# A nanobody against ribosomal protein bL21

A glutamine sat in a strand between a lysine and a tyrosine, a polar side chain in a patch rich in valine, leucine and isoleucine. That patch was our site on bL21, a large ribosomal subunit protein from unclassified Candidatus Saccharibacteria. Every structure and binding outcome here came from computation, not measurement.

The target: MADKTTKKAVIATGGKQYLVSEGETLLVELLTPAKDASFEALMVIDGDNVTVGAPIVEGVKVTADITEQVVKADKITAIRYKAKKRVHKTKGHRQRHTQIKITKIS

The starting nanobody: QVQLQESGGGLVQAGGSLRLSCVASGRTISTYPMVWFRQAPGKERKFVAAIVGAVGVSAESVKGRFTISRDNAKNTVHLQMNSLKPEDTAVYYCHSRIGYPYGNYWGKGTQVTVSS

The predicted pose of the binder on its target:
Amino acid sequence: MADKTTKKAVIATGGKQYLVSEGETLLVELLTPAKDASFEALMVIDGDNVTVGAPIVEGVKVTADITEQVVKADKITAIRYKAKKRVHKTKGHRQRHTQIKITKIS
Amino acid sequence: QVQLQESGGGLVQAGGSLRLSCVASGRTISTYPMVWFRQAPGKERKFVAAIVGAVGVSAESVKGRFTISRDNAKNTVHLQMNSLKPEDTAVYYCHSRIGYPYGNYWGKGTQVTVSS
Repeated sequence: MADKTTKKAVIATGGKQYLVSEGETLLVELLTPAKDASFEALMVIDGDNVTVGAPIVEGVKVTADITEQVVKADKITAIRYKAKKRVHKTKGHRQRHTQIKITKIS
Repeated sequence: QVQLQESGGGLVQAGGSLRLSCVASGRTISTYPMVWFRQAPGKERKFVAAIVGAVGVSAESVKGRFTISRDNAKNTVHLQMNSLKPEDTAVYYCHSRIGYPYGNYWGKGTQVTVSS
């Protein structure tokens, strides 16, 4: 009997792609405020089997709870100095993300 | 126009290693899923490994032996194949979904032959 493996899917949001599994918590690009989110799957991976969408995998939805609408993460800070010979400023910016928990890959 | 070109195949004895490369041209691949498939004679094309961002996943049948990686500076995806077995003999294809809507691109394949 073959062992069951965790089903995975590739989703796209905010111009980025993510490989996700049911129950996984991850940070994605900031989403519109809501209680939950739903994504099309570009690819579904189940052990030795893969279904590749053309362009999406028909009949498959990836659903998630939005567990934290706005999460700020530290970002690489460009060097900032106000010395007489250096006018470039170390620039920090905070990327804002939404934390989601994948609830179902159907 | 996007083109994918595999290389690194060849004849190798069981227990040996090979490193396949897939060079993409026409578009940067750093943000797109990249996938390796293989097809043995008379059989269906089968999933081997995929990489999305920095995260790789291998088919269960090759887990622990094959590792997918990406070199974004060279617009290249690699498949490191260790502890090769005769059942790994196949044509290995690189596949990518690139663009919006995500297109389906395939290389011509590279032959891997593992002898006893």

Numbering ran sequentially along each chain, without an antibody scheme. Each step edited the nanobody and was compared with the incumbent, the best design so far.

## Step 1: Y32E and R97E

The Y32E and R97E variant was predicted to be less able to bind. In CDR3, R97 had rested against target V52 and G53, hydrogen-bonding to the G53 backbone; Y32 in CDR1 had only grazed target Q17. Glutamate cannot donate that bond, a possible cause, but no reliable pose emerged.

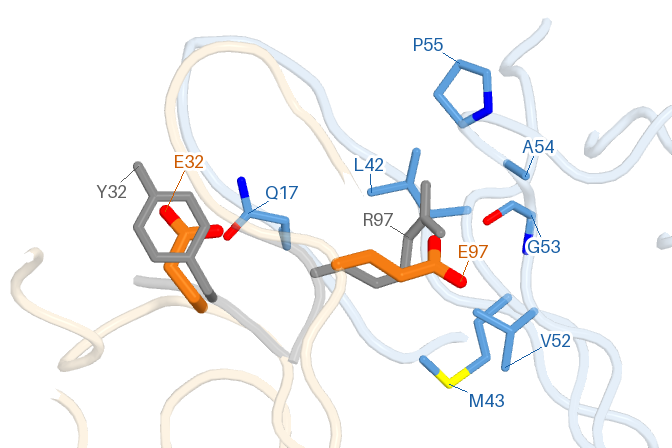
R97E and Y32E laid onto the earlier pose near target Q17, V52 and G53, with old side chains gray, new ones orange and target residues blue. Each close-up shows one of several predicted models, with close polar atoms joined by dashes; the description keeps to bonds found in a majority of the models.

## Step 2: T31S, A50N and P101I

Together, T31S, A50N and P101I greatly weakened predicted binding. T31 had brushed target Q17, A50 in CDR2 had brushed target I45, and P101 had no lasting contact. Polar asparagine may have suited its greasy neighbour poorly, though the variant's placement was too uncertain to tell.

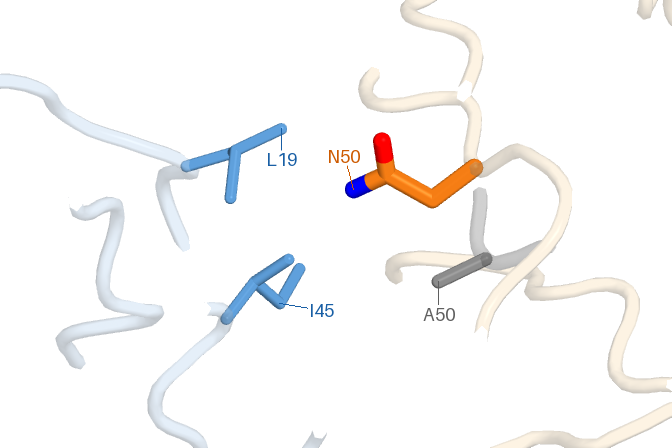
A50N beside target L19 and I45.

## Step 3: V55W, A59Y and N104D

Against the incumbent, V55W, A59Y and N104D were computed to bind far worse. In CDR2, V55 had lain on target L19 and A59 on target D48, while N104 had no regular partner. Large rings may have crowded those contacts; no dependable pose confirmed it.

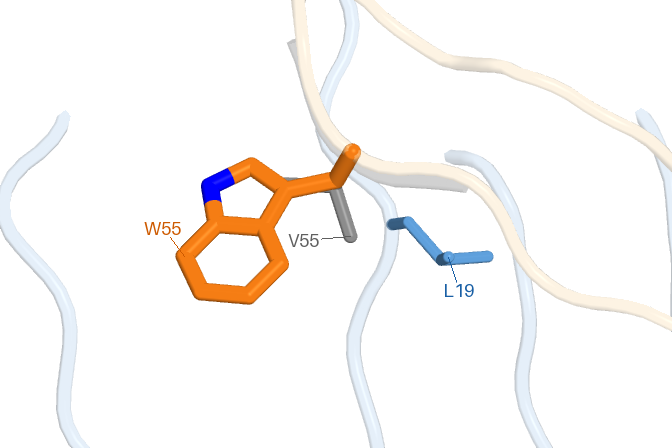
V55W laid onto the earlier pose, beside target L19.

## Step 4: T31D, V52L and R97L

We were left with a nanobody expected to bind less well after T31D, V52L and R97L, again without a trustworthy pose. Binder V52 had nestled among target V10, Q17, Y18 and L19, where leucine might not fit. Leucine also lacked R97's hydrogen-bond donors, and D31 brought charge near target Q17.

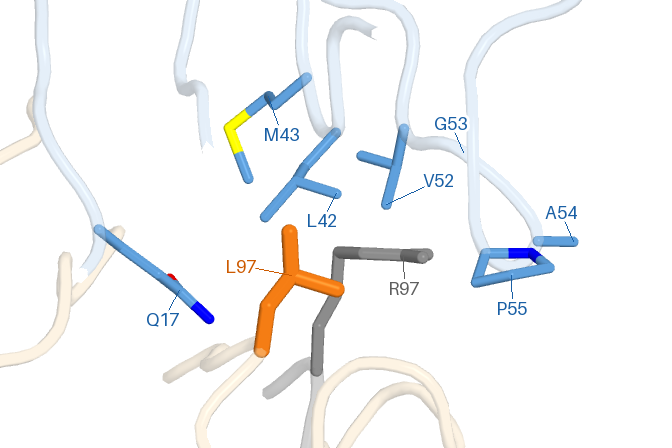
R97L near target V52, G53 and P55.

## Step 5: V35A

V35A weakened predicted binding. This CDR1 valine had leaned on target M43. The variant found no convincing pose, but the edit stood alone, suggesting that alanine was too small to keep that hydrophobic contact.

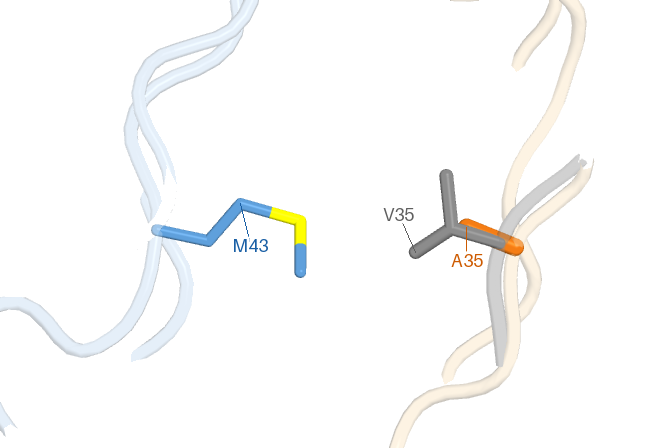
V35A laid onto the earlier pose, beside target M43.

## Step 6: T31S, P33A and N104S

With T31S, P33A and N104S, modelled binding was far better, and this variant became the incumbent. The pose shifted. S31 now lay against target K16 and formed a backbone-to-backbone hydrogen bond with target Q17. Where P33 had simply pressed on Q17, A33 bonded to it through its own backbone and reached target V10, which binder V52 released. S104 still had no stable contact.

Binder Y32 also settled on Q17, and R97 gained hydrogen bonds to Q17 and the target's L42 backbone. Why might this have happened? Proline lacks a backbone NH, and alanine restored one. That was a plausible explanation, but no edit was tested alone.

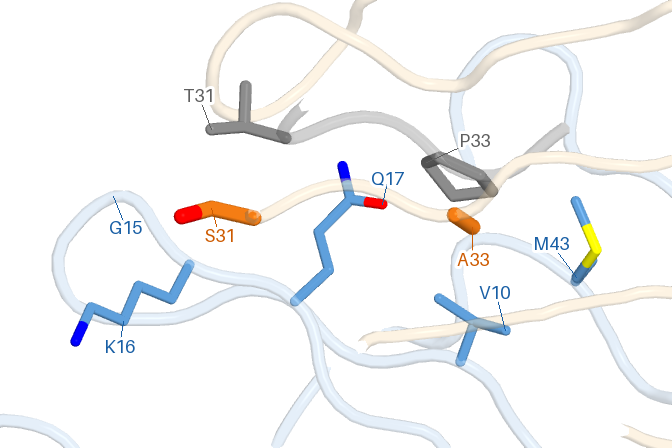
P33A and T31S near target V10, K16 and Q17.

## Step 7: V35R, Y100W and Y102L

The V35R, Y100W and Y102L variant was predicted to be much less able to bind. In CDR3, Y100 had covered target A12, T13 and G15, and Y102 target P55 and I56. Reshaping both, or putting charge against target M43, could have been responsible; no credible pose remained to inspect.

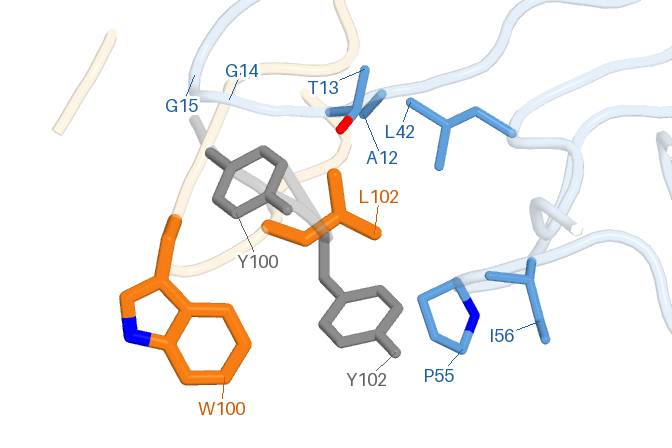
Y102L and Y100W laid onto the earlier pose near target A12, G15, P55 and I56.

## Step 8: S58R and I98H

S58R and I98H lowered computed binding. Neither position had held the target before, and now H98 merely skimmed target Q17 and L42. R97 gained target V52, but binder A59 and S61 lost their hold on target D48, which may have been the cost.

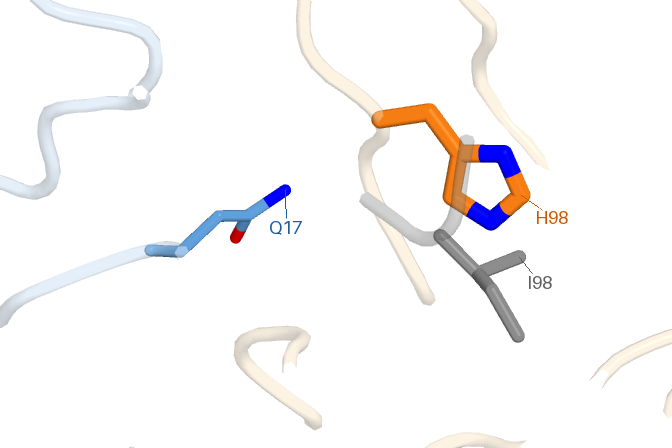
I98H near target Q17.

## Step 9: I98A

Compared with the incumbent, I98A was predicted to bind better, and it was kept. Neither isoleucine nor alanine consistently touched the target. Binder Y102 gained target A12 while R97 left target M43. Perhaps a smaller residue let CDR3 settle, but the contacts did not really explain the gain.

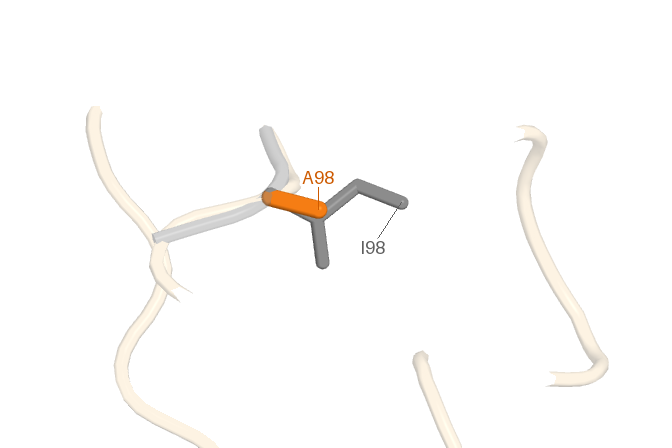
I98A, with no target residue close enough to draw.

## Step 10: R97E and Y102L

R97E and Y102L left the nanobody far less able to bind in the prediction. R97 had hydrogen-bonded to target Q17 and the backbone of target L42 and P55; E97 only rested on target V52. L102 gave up the tyrosine's contacts with target A12, L42 and P55, so CDR3 lost its grip at both positions.

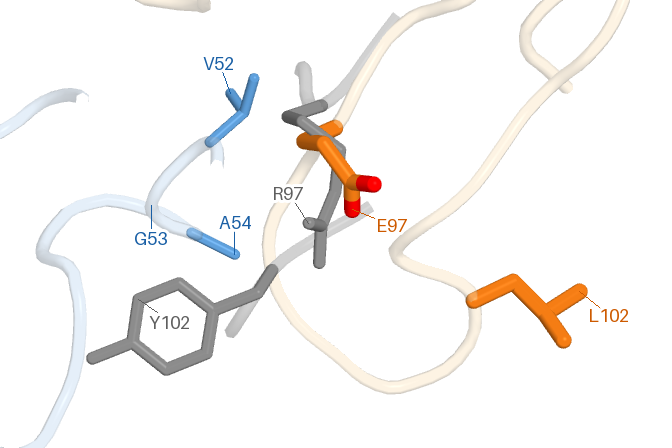
R97E and Y102L near target V52, G53 and A54, with the old binder laid onto the new pose.

## Step 11: Y32E and R97E

On this incumbent, Y32E and R97E sharply weakened predicted binding. E32 left target Q17, and E97 traded the arginine's hydrogen bonds for contact with target V52. The pose shifted, breaking the bonds from binder S31 and A33 to Q17. New contacts from binder A50 and V52 to target M43 apparently could not compensate.

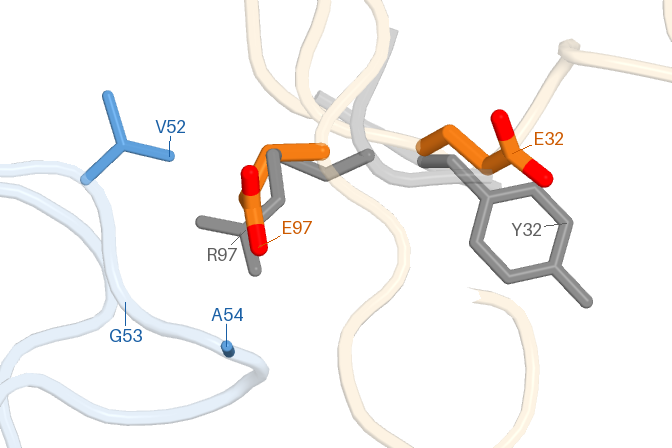
R97E and Y32E near target V52, G53 and A54, with the old binder laid onto the new pose.

## Step 12: R97E

R97E alone was computed to bind far worse than the incumbent. Glutamate lay on target V52 and A54 with none of the arginine's hydrogen bonds, and the pose slid, pulling binder S31 and Y32 from their hold on target Q17. Backbone carbonyls need donors, which arginine offers and a carboxylate does not; that likely explained the loss.

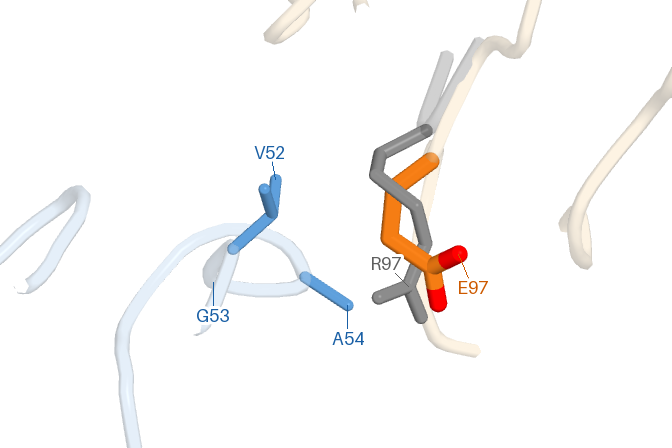
R97E near target V52, G53 and A54, with the old binder laid onto the new pose.

## Step 13: H95Q and R97Y

The H95Q and R97Y variant was expected to be much less able to bind. Q95, like the histidine, scarcely met target V52. Y97 lay across target L42, M43 and V52 and bonded to the G53 and P55 backbone, but lost the bonds to Q17 and L42. Binder S31 also lost its bond to Q17, and Y32 its contact. Extra packing seemed a poor substitute for that network.

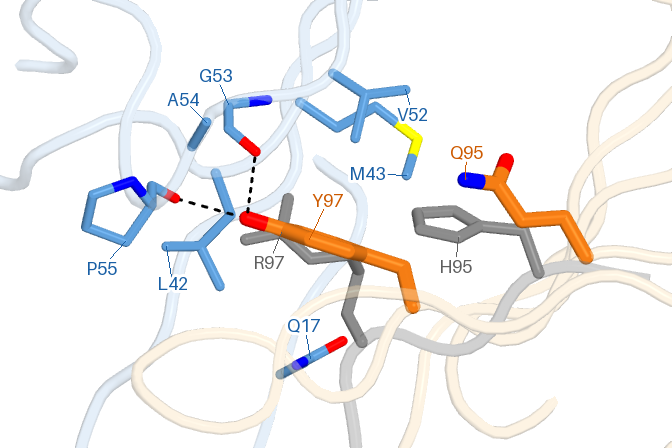
R97Y and H95Q near target Q17, L42, M43, V52 and P55.

## Step 14: Y32E

Y32E by itself greatly reduced modelled binding. The tyrosine had lain against target Q17; glutamate made no lasting contact, and the nanobody took a different pose. The ring probably helped seat CDR1.

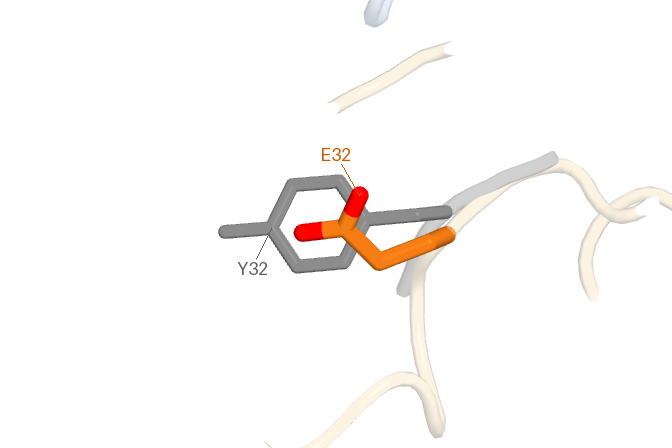
Y32E with the old binder laid onto the new pose and no target residue close enough to draw.

## Step 15: Y32T and V35L

Set against the incumbent, Y32T and V35L were predicted to bind worse. L35 kept the valine's contact with target M43, whereas T32 only brushed target Q17. Losing the ring was the likelier cause, though leucine's extra bulk could have contributed.

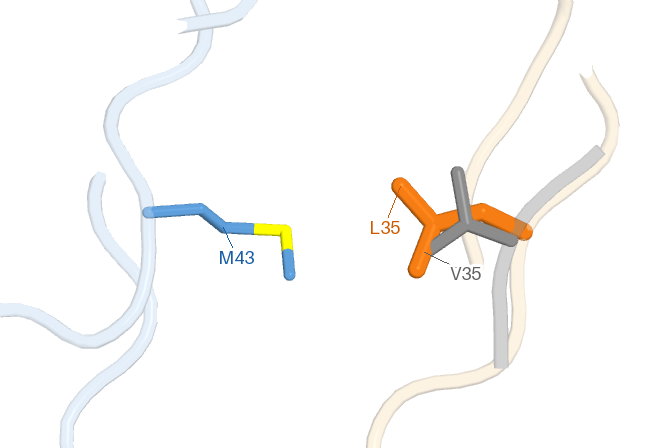
V35L beside target M43.

## Step 16: Y102F

Y102F was predicted to leave the nanobody about as able to bind, so the incumbent stayed. Phenylalanine kept target A12, L42 and P55 and added I56, while binder R97 regained target M43. The hydroxyl appeared dispensable on this nonpolar surface.

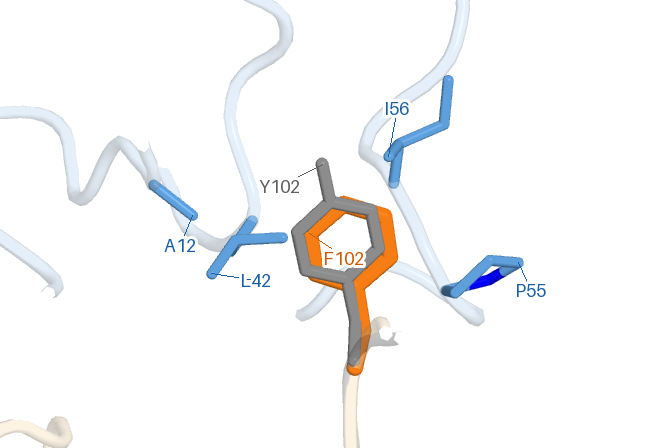
Y102F among target A12, L42, P55 and I56.

## Step 17: G56T and H95Y

G56T and H95Y improved predicted binding, and both were carried forward. Y95 in CDR3 rested on target V52, which histidine had only grazed. T56 in CDR2 brushed target L19, where glycine had no steady contact, and binder S61 lost a hydrogen bond to target D48. Better hydrophobic cover may have helped, but the edits were not separated.

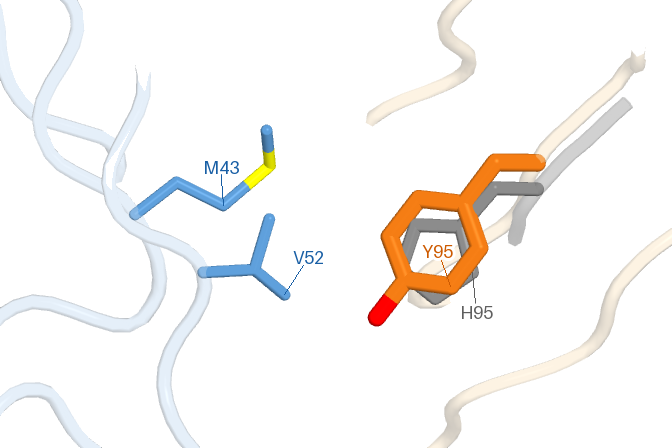
H95Y near target M43 and V52.

## Step 18: S31Y and R97Y

Measured only in the prediction against the incumbent, S31Y and R97Y bound far worse. Y31 preserved the serine's contacts with target K16 and Q17. Y97 kept bonds to target Q17 and P55 but lost those to the L42 and G53 backbone, and binder A59 left target D48. A lone hydroxyl presumably could not replace arginine's several donors, though Y31 may have shared the blame.

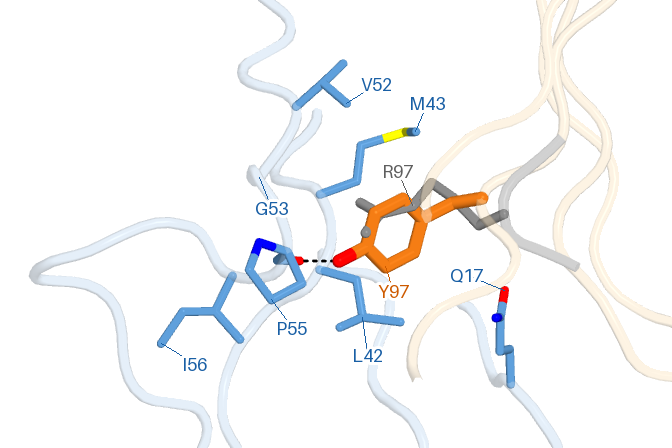
R97Y near target Q17, L42, G53 and P55.

## What this target wanted

The best design came from step 17 and carried T31S, P33A, G56T, H95Y, I98A and N104S. Its interface was confidently modelled, and its predicted binding was far better than the start's.

Its sequence: QVQLQESGGGLVQAGGSLRLSCVASGRTISSYAMVWFRQAPGKERKFVAAIVGAVTVSAESVKGRFTISRDNAKNTVHLQMNSLKPEDTAVYYCYSRAGYPYGSYWGKGTQVTVSS

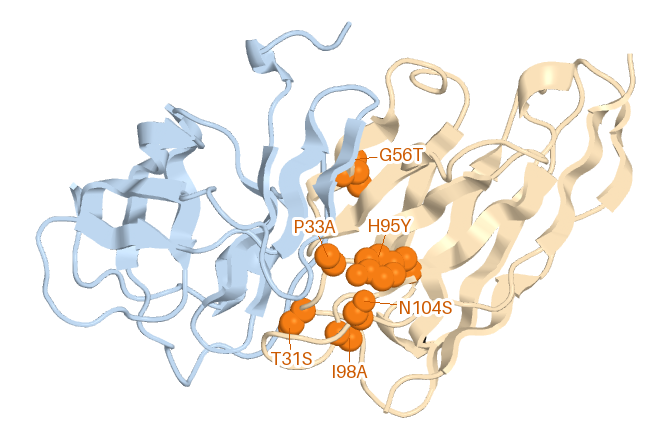
The final complex, with the target pale blue, the binder pale orange and side chains that differ from the start as orange spheres.

The predictions favored a binder organized around target Q17, with backbone hydrogen bonds from binder S31, A33 and R97 and the Y32 ring against it. They favored arginine at 97, feeding the backbone of target L42, G53 and P55, and a small residue at 98.

Around that polar centre, they favored hydrophobic cover: binder V35 on target M43, F47 on target I45 and V50, the CDR2 valines around target L19, and Y95 on target V52. Binder Y100 lay on target G15, either tyrosine or phenylalanine served at 102 over target P55 and I56, and the backbone of binder E60 and S61 held target D48.

The clearest things to avoid, by these predictions, were glutamate at binder positions 32 or 97 and alanine at 35. Tyrosine or leucine at 97, leucine at 102 and bulky rings in CDR2 also fared poorly, though only in combination with other edits.